Designing a minibinder against a Methanocella PUA domain-containing protein

The target was a PUA domain-containing protein from Methanocella.

Target sequence: MYRGLKKNELTLVRRGLDYWGAFDLSKELNLIARQGDKVEIFTTTPEVKFFAIGRDPEPLTAGLCIGEVGKKQFLPTLEGLYLIARASDKKKVEVVGQAESLVLYGRDVFGTSITWADESIKQNERVIIANKFGEAIGVGRARYDYAGLKADKVTVTNEADVGLYIRNQDIMAGSTCRIGL

Starting binder sequence: MSKLLEALDEALRRAAAEIRASGLSGDEQFEVIDHAVFRVAAEEGVSLDLEVALAIDNLVEAYDANKDPEEARRNLIEGIRRVLEAAGIRPAND

The predicted pose of the binder on its target:
């Protein structure tokens, strides 16, 4: 059932987006929640939101799913990370074009493939893996802080990537969010 | 500041009317008011960080358009003014 966000859900979305430097998206996007076993968060238009809330049967989708809210956190989808990466460079790692292909096949990132990285990255933090255009292609985990990210070894592990949509058609279902972790 | 607060006053009157006309309460009401406040802030060129936004959300949570709407609106606007001043945010002169 589609509904408006509760205060605690919006708080988690705002905190989650702020981690990525994308807090402003929480003010720019028109958000709607889908209540199920998990609370899924969509960005939509006011017209679609008005139409979708409280409808039975509910529409298959009310826009783009950007993530889900659990008890303690907001977890973005890969689509959500795409919007985040357009809004901010925080916690982002950019790779050369050859490495983009390897990431889309599920491979980890060698530091020699990194052309740019956000200097605030700390060891064990989640990072957006982006192509040379700054577009999110996946999410990974930094094995080292900023100073170690360009070393000649695997420095970012690939935790999820958009190549998953090619390898697993269940992820492409549309109305069900898929979390980038 | 007075231009921002006047814009908030107008937006909150419209939002309260929408809330009552649609029979909204609780979390539905919160979202409508929260959206109205942040939209006006953006239109008036006010940049809000996370800490300020969360403080404003706490104020919005106390708002109830289905109770004394004039007093509720005044209290919300005054609360927002105090939060913005404490954060050093002065979007318009005076």

All structures and binding effects described here were predicted by computation, and none was measured.

1. The first variant had aspartate in place of Leu48, a binder loop residue whose backbone hydrogen-bonded to target Lys27. Against the starting design, the first incumbent, the mutation was computed to be unfavorable. No reliable bound arrangement was predicted, so the cause could not be traced to particular contacts.

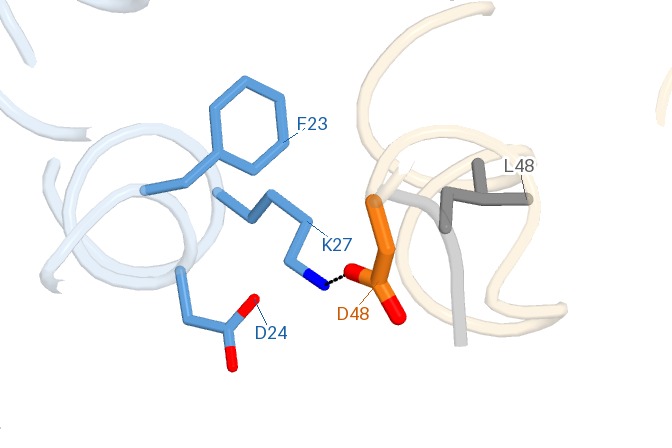
Aspartate in place of Leu48 near target Phe23, Asp24 and Lys27, with the old side chain gray, the new one orange and target residues blue. These views use one predicted model apiece and draw its polar contacts as dashes; some don't hold up in repeat predictions, and the text doesn't count them.

2. Asparagine was put in place of Glu31, which lay against target Gly4 from the binder's second helix and formed a salt bridge with target Lys49. This was computed to be strongly favorable, and the variant became the incumbent. Asn31 gave up the salt bridge but touched target Gly4 and Leu5 and hydrogen-bonded to the Leu5 backbone. A short, neutral amide probably suited this stretch of main chain better than a longer acid.

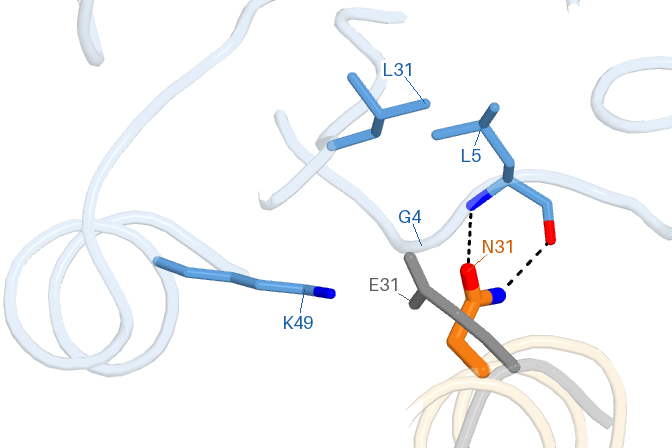
Asparagine in place of binder Glu31, with target Gly4, Leu5, Leu31 and Lys49.

3. Aspartate went in place of both Ser47, a loop residue with no consistent target partner, and Asn58, which hydrogen-bonded to target Lys7 from the third helix. The pair was computed to be favorable and joined Asn31 in the incumbent. Asp47 formed a salt bridge with target Lys27, despite lying near the like-charged target Asp24, and Asp58 formed one with Lys7. Binder Leu54 also gained contact with target Arg14. Pairing acids with lysines plausibly helped, although the two contributions could not be separated.

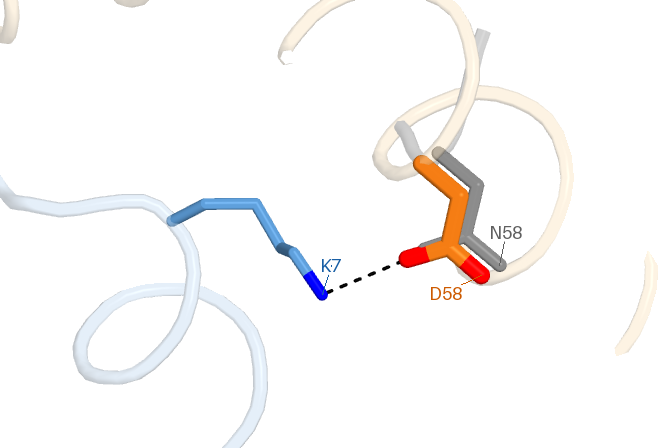
Aspartate in place of Asn58, beside target Lys7.

4. This variant combined glutamate in place of Phe38 with lysine in place of Asp49. Phe38, in the second helix, had rested on target Arg14 and Lys27, while the loop residue Asp49 only grazed target Phe23. The result was computed to be strongly unfavorable. Glu38 formed a salt bridge with Arg14 and still touched Lys27, the new lysine remained peripheral, and binder Asn31 no longer nestled against target Leu5. The charge pair may have been a poor exchange for aromatic packing, but either mutation could have been responsible.

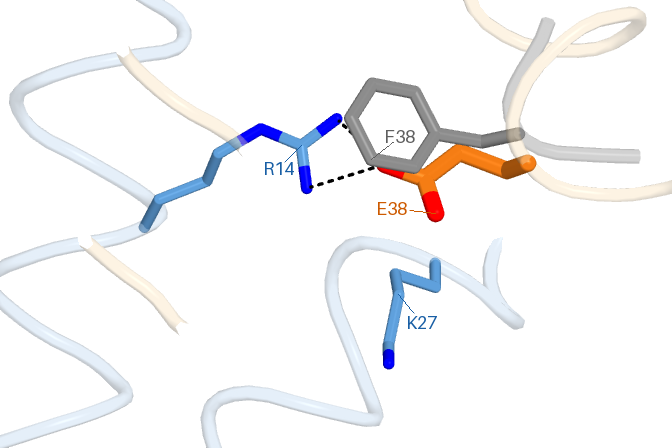
Glutamate in place of Phe38, with target Arg14 and Lys27.

5. Glutamine was tried in place of Leu50, a third-helix residue seated against target Arg14, Asp18 and Phe23. It was computed to be highly unfavorable, and the binder could not be placed on the target with confidence. Leucine probably supplied a nonpolar fit to the phenylalanine ring and arginine stem that a polar amide could not reproduce.

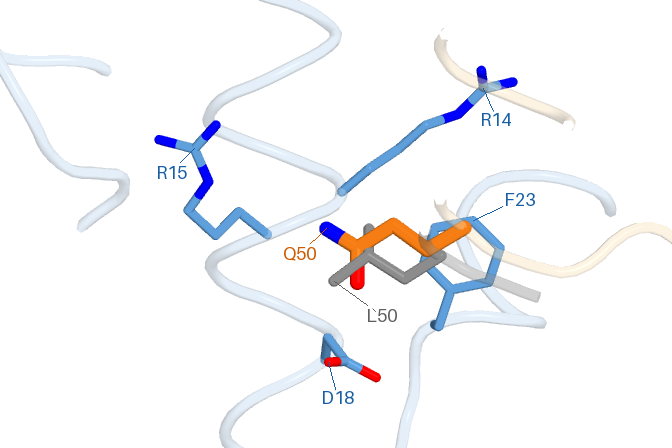
Glutamine in place of Leu50, among target Arg14, Arg15, Asp18 and Phe23.

6. In the binder's second helix, Phe30 leaned on target Lys7 and Leu10. Glutamine in place of Phe30 was computed to be unfavorable. Gln30 found no lasting partner, and although binder Glu28 reached target Gly4, binder Leu54 and Asp57 lost their packing against target Arg14 and Lys7, respectively. The ring had likely covered nonpolar surface and helped to seat the binder.

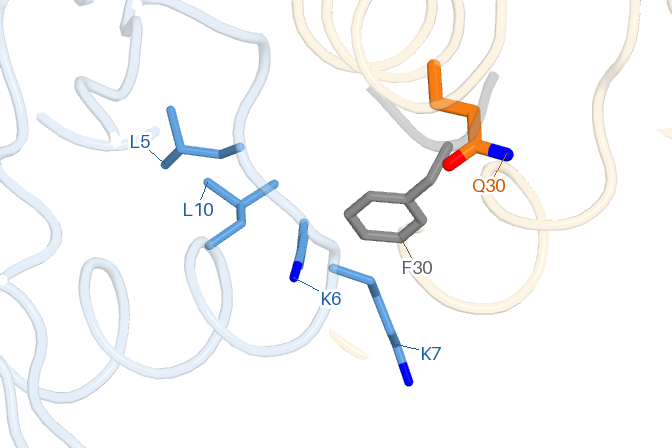
Glutamine in place of Phe30, with target Leu5, Lys6, Lys7 and Leu10.

7. Glutamate in place of Asp27, which touched target Lys6 from the second helix, accompanied aspartate in place of Phe30, the partner of target Lys7 and Leu10. Together they were computed to be strongly unfavorable. Glu27 spread across target Gly4, Leu5 and Lys6, and binder Glu28 met Gly4, but Asp30 held no stable contact. Target Lys7 also lost its packing with binder Asp57 and its salt bridge with binder Glu61. Removing the ring probably contributed, as in variant 6, though Glu27 may have added to the cost.

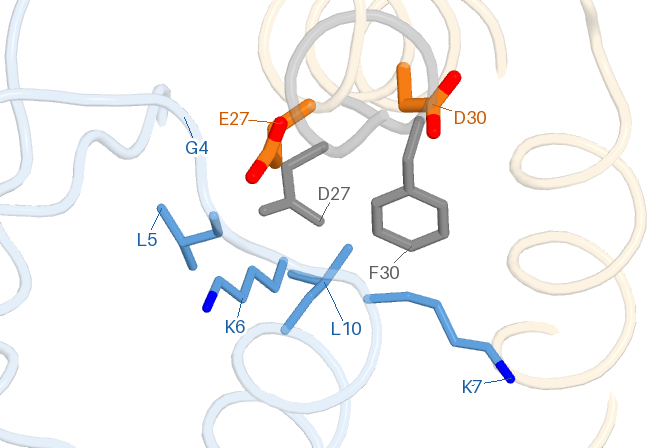
Glutamate in place of Asp27 and aspartate in place of Phe30, with target Gly4 through Lys7 and Leu10.

8. Aspartate was placed in the third helix in place of Glu61, which both lay against target Lys7 and formed a salt bridge with it. The effect was computed to be roughly neutral, and the incumbent stayed. Asp61 kept the contact without the salt bridge, while binder Leu50 gained contact with target Arg15. That bridge seemed dispensable, perhaps because binder Asp58 already paired with the same lysine.

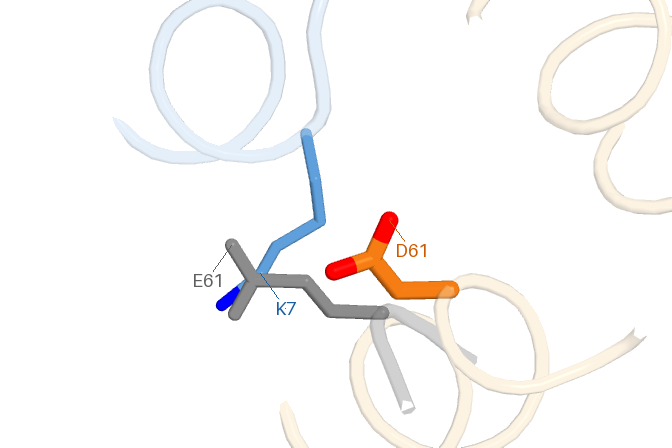
Aspartate in place of Glu61, beside target Lys7.

9. Tyrosine in place of Asp27, the neighbor of target Lys6, was computed to make little difference and was not retained. Tyr27 touched target Arg3 and Gly4 as well as Lys6. Broader contact with this target loop evidently did not by itself improve predicted binding.

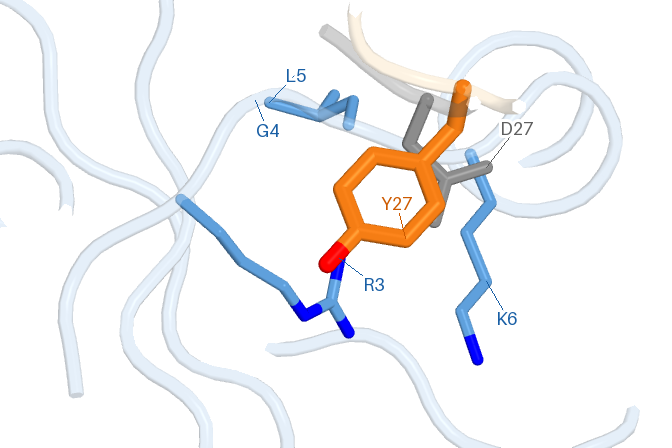
Tyrosine in place of Asp27, with target Arg3, Gly4, Leu5 and Lys6.

10. Glutamine in place of Asp27 was paired with serine in place of Asp47. The former acid had touched target Lys6, and the latter had bridged to target Lys27 near target Asp24. This combination was computed to be highly unfavorable. Gln27 met target Gly4 and hydrogen-bonded to its backbone, whereas Ser47 had no regular partner. Binder Leu50 reached target Arg15, but binder Asn31 and Phe38 lost packing against target Leu5 and Arg14, respectively. The missing Lys27 salt bridge was a plausible cause, though it was not isolated.

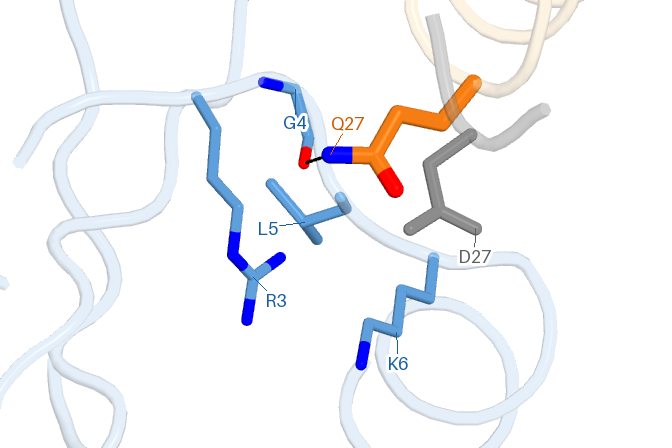
Glutamine in place of Asp27, with target Arg3, Gly4, Leu5 and Lys6.

11. From the binder's third helix, Asp57 touched target Lys7 and formed a salt bridge with target Arg14. Glutamate in place of Asp57 was computed to be strongly unfavorable. Glu57 kept the bridge, lay along Arg14 and hydrogen-bonded to target Thr11, and binder Leu50 reached target Arg15. However, binder Asp47 lost its bridge to target Lys27, and binder Leu54 parted from Arg14. The extra methylene may have shifted the binder enough to disturb these other contacts.

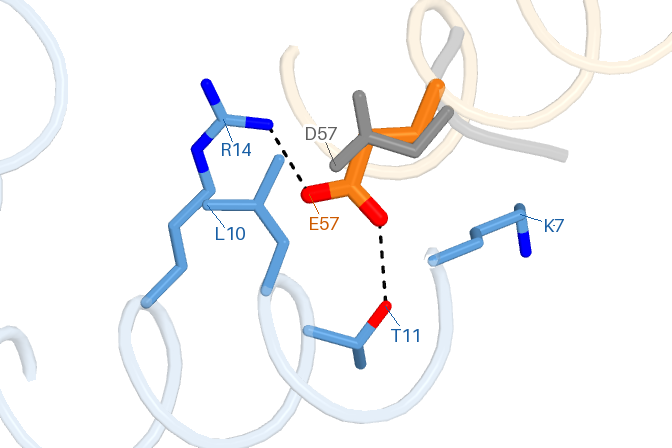
Glutamate in place of Asp57, with target Lys7, Leu10, Thr11 and Arg14.

12. Another variant carried tyrosine in place of Phe30, which covered target Lys7 and Leu10, and isoleucine in place of Asp58, a salt-bridge partner of Lys7. It was computed to be very unfavorable, and no dependable model of the complex emerged. The added hydroxyl, the lost charge pair or a branched residue in the helix could each have contributed.

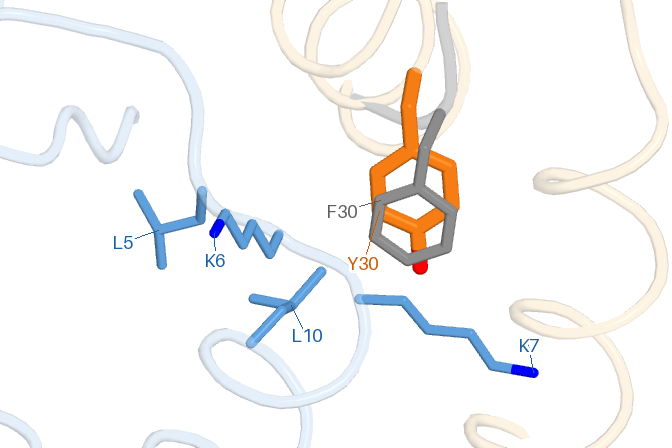
Tyrosine in place of Phe30, with target Leu5, Lys6, Lys7 and Leu10.

13. With phenylalanine in place of Leu50, which contacted target Arg14, Asp18 and Phe23, the change was computed to be strongly unfavorable. The binder's position became uncertain. Since glutamine had also fared badly here, the site probably needed leucine's size and shape as well as its nonpolar character.

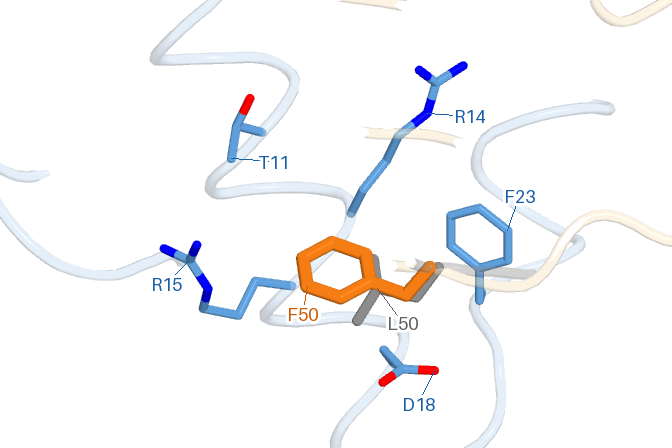
Phenylalanine in place of Leu50, among target Thr11, Arg14, Arg15, Asp18 and Phe23.

14. Glutamate in place of Leu50 came with glutamine in place of Glu61. The leucine had sat against target Arg14, Asp18 and Phe23, and Glu61 had paired with target Lys7. The double mutation was computed to be highly unfavorable and yielded no trustworthy bound structure. An acid near Asp18 and Phe23 was the likelier culprit, given the other results at position 50 and the tolerance of Asp61, but neither mutation was tested alone.

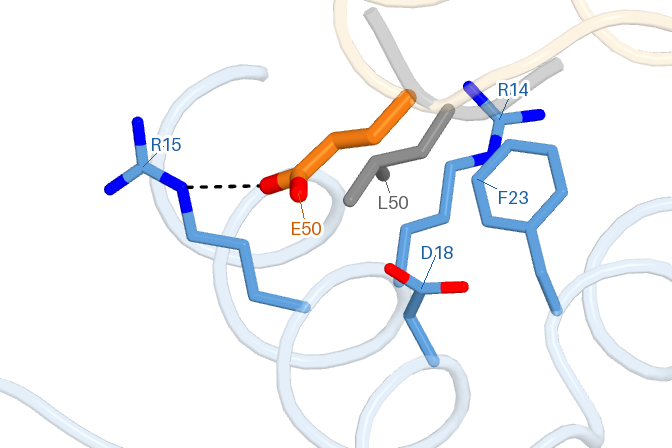
Glutamate in place of Leu50, among target Arg14, Arg15, Asp18 and Phe23.

15. Leucine went in place of Asp57, which touched target Lys7 and bridged to target Arg14. This mutation was computed to be strongly unfavorable. Leu57 kept only the Lys7 contact. Binder Leu50 gained target Arg15, but binder Asp47 and Leu48 lost their bonds to target Lys27, and binder Leu54 lost Arg14. Together with variant 11, this suggested that position 57 needed both a negative charge and a short reach.

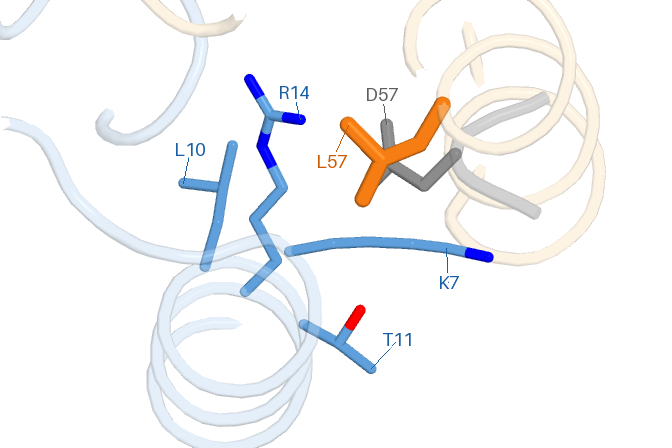
Leucine in place of Asp57, with target Lys7, Leu10, Thr11 and Arg14.

16. Asparagine in place of Asp58 and tyrosine in place of Glu61 changed both salt-bridge partners of target Lys7. The outcome was computed to be unfavorable. Asn58 hydrogen-bonded to the lysine, Tyr61 rested against it, and binder Leu50 reached target Arg15. Binder Asp47 lost its bridge to target Lys27, while binder Leu54 and Asp57 lost packing with target Arg14 and Lys7, respectively. Lys7 may have needed at least one salt bridge, though the wider losses could also have mattered.

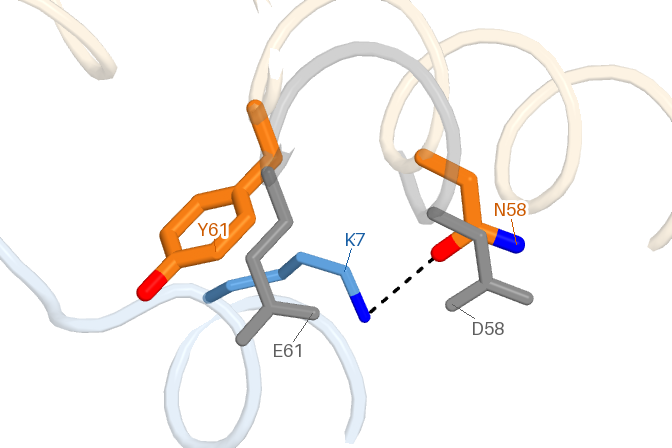
Asparagine in place of Asp58 and tyrosine in place of Glu61, beside target Lys7.

17. Valine was put in place of Asn31, which touched target Gly4 and Leu5 and hydrogen-bonded to the Leu5 backbone. The exchange was computed to be very unfavorable. Val31 contacted both residues and target Lys49, but its side chain could form no hydrogen bond. As with glutamate in the starting design, contact without that backbone bond appeared to be a poor substitute.

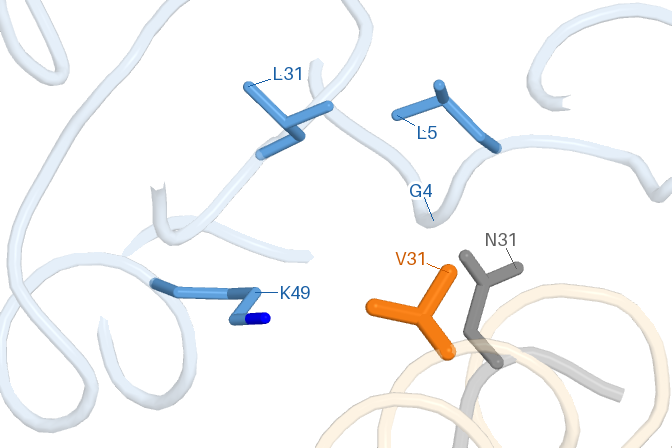
Valine in place of binder Asn31, with target Gly4, Leu5, Leu31 and Lys49.

The best design overall was variant 3, with asparagine in place of Glu31 and aspartate in place of both Ser47 and Asn58. Relative to the start, these mutations together were computed to be strongly favorable, and the interface was predicted with confidence.

Final binder sequence: MSKLLEALDEALRRAAAEIRASGLSGDEQFNVIDHAVFRVAAEEGVDLDLEVALAIDDLVEAYDANKDPEEARRNLIEGIRRVLEAAGIRPAND

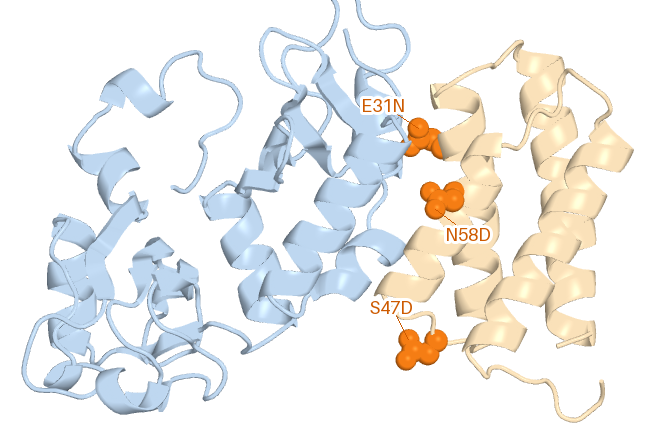
The final complex, with the target pale blue, the binder pale orange and side chains that differ from the start as orange spheres.

Against this target, the predictions favored acids facing its basic side chains, set around closely fitting nonpolar contacts. The clearest preferences in the binder were asparagine at 31 for the backbone of target Leu5, leucine at 50 against target Arg14 and Phe23, a short aspartate at 57 for Arg14, and phenylalanine at 30 over target Lys7 and Leu10. Paired mutations gave less direct support to binder Phe38 and to aspartates at 47 and 58, facing target Lys27 and Lys7. Binder Asp34, Ala53 and Leu54 also lined the interface but were never varied.

The predictions disfavored glutamine at binder position 30, glutamate or valine at 31, aspartate at 48, a polar or aromatic residue at 50, and a longer acid or leucine at 57. They tolerated tyrosine at 27 and aspartate at 61 without rewarding either. In general, they favored side chains whose length and chemistry matched their partners over those that simply touched more of the target.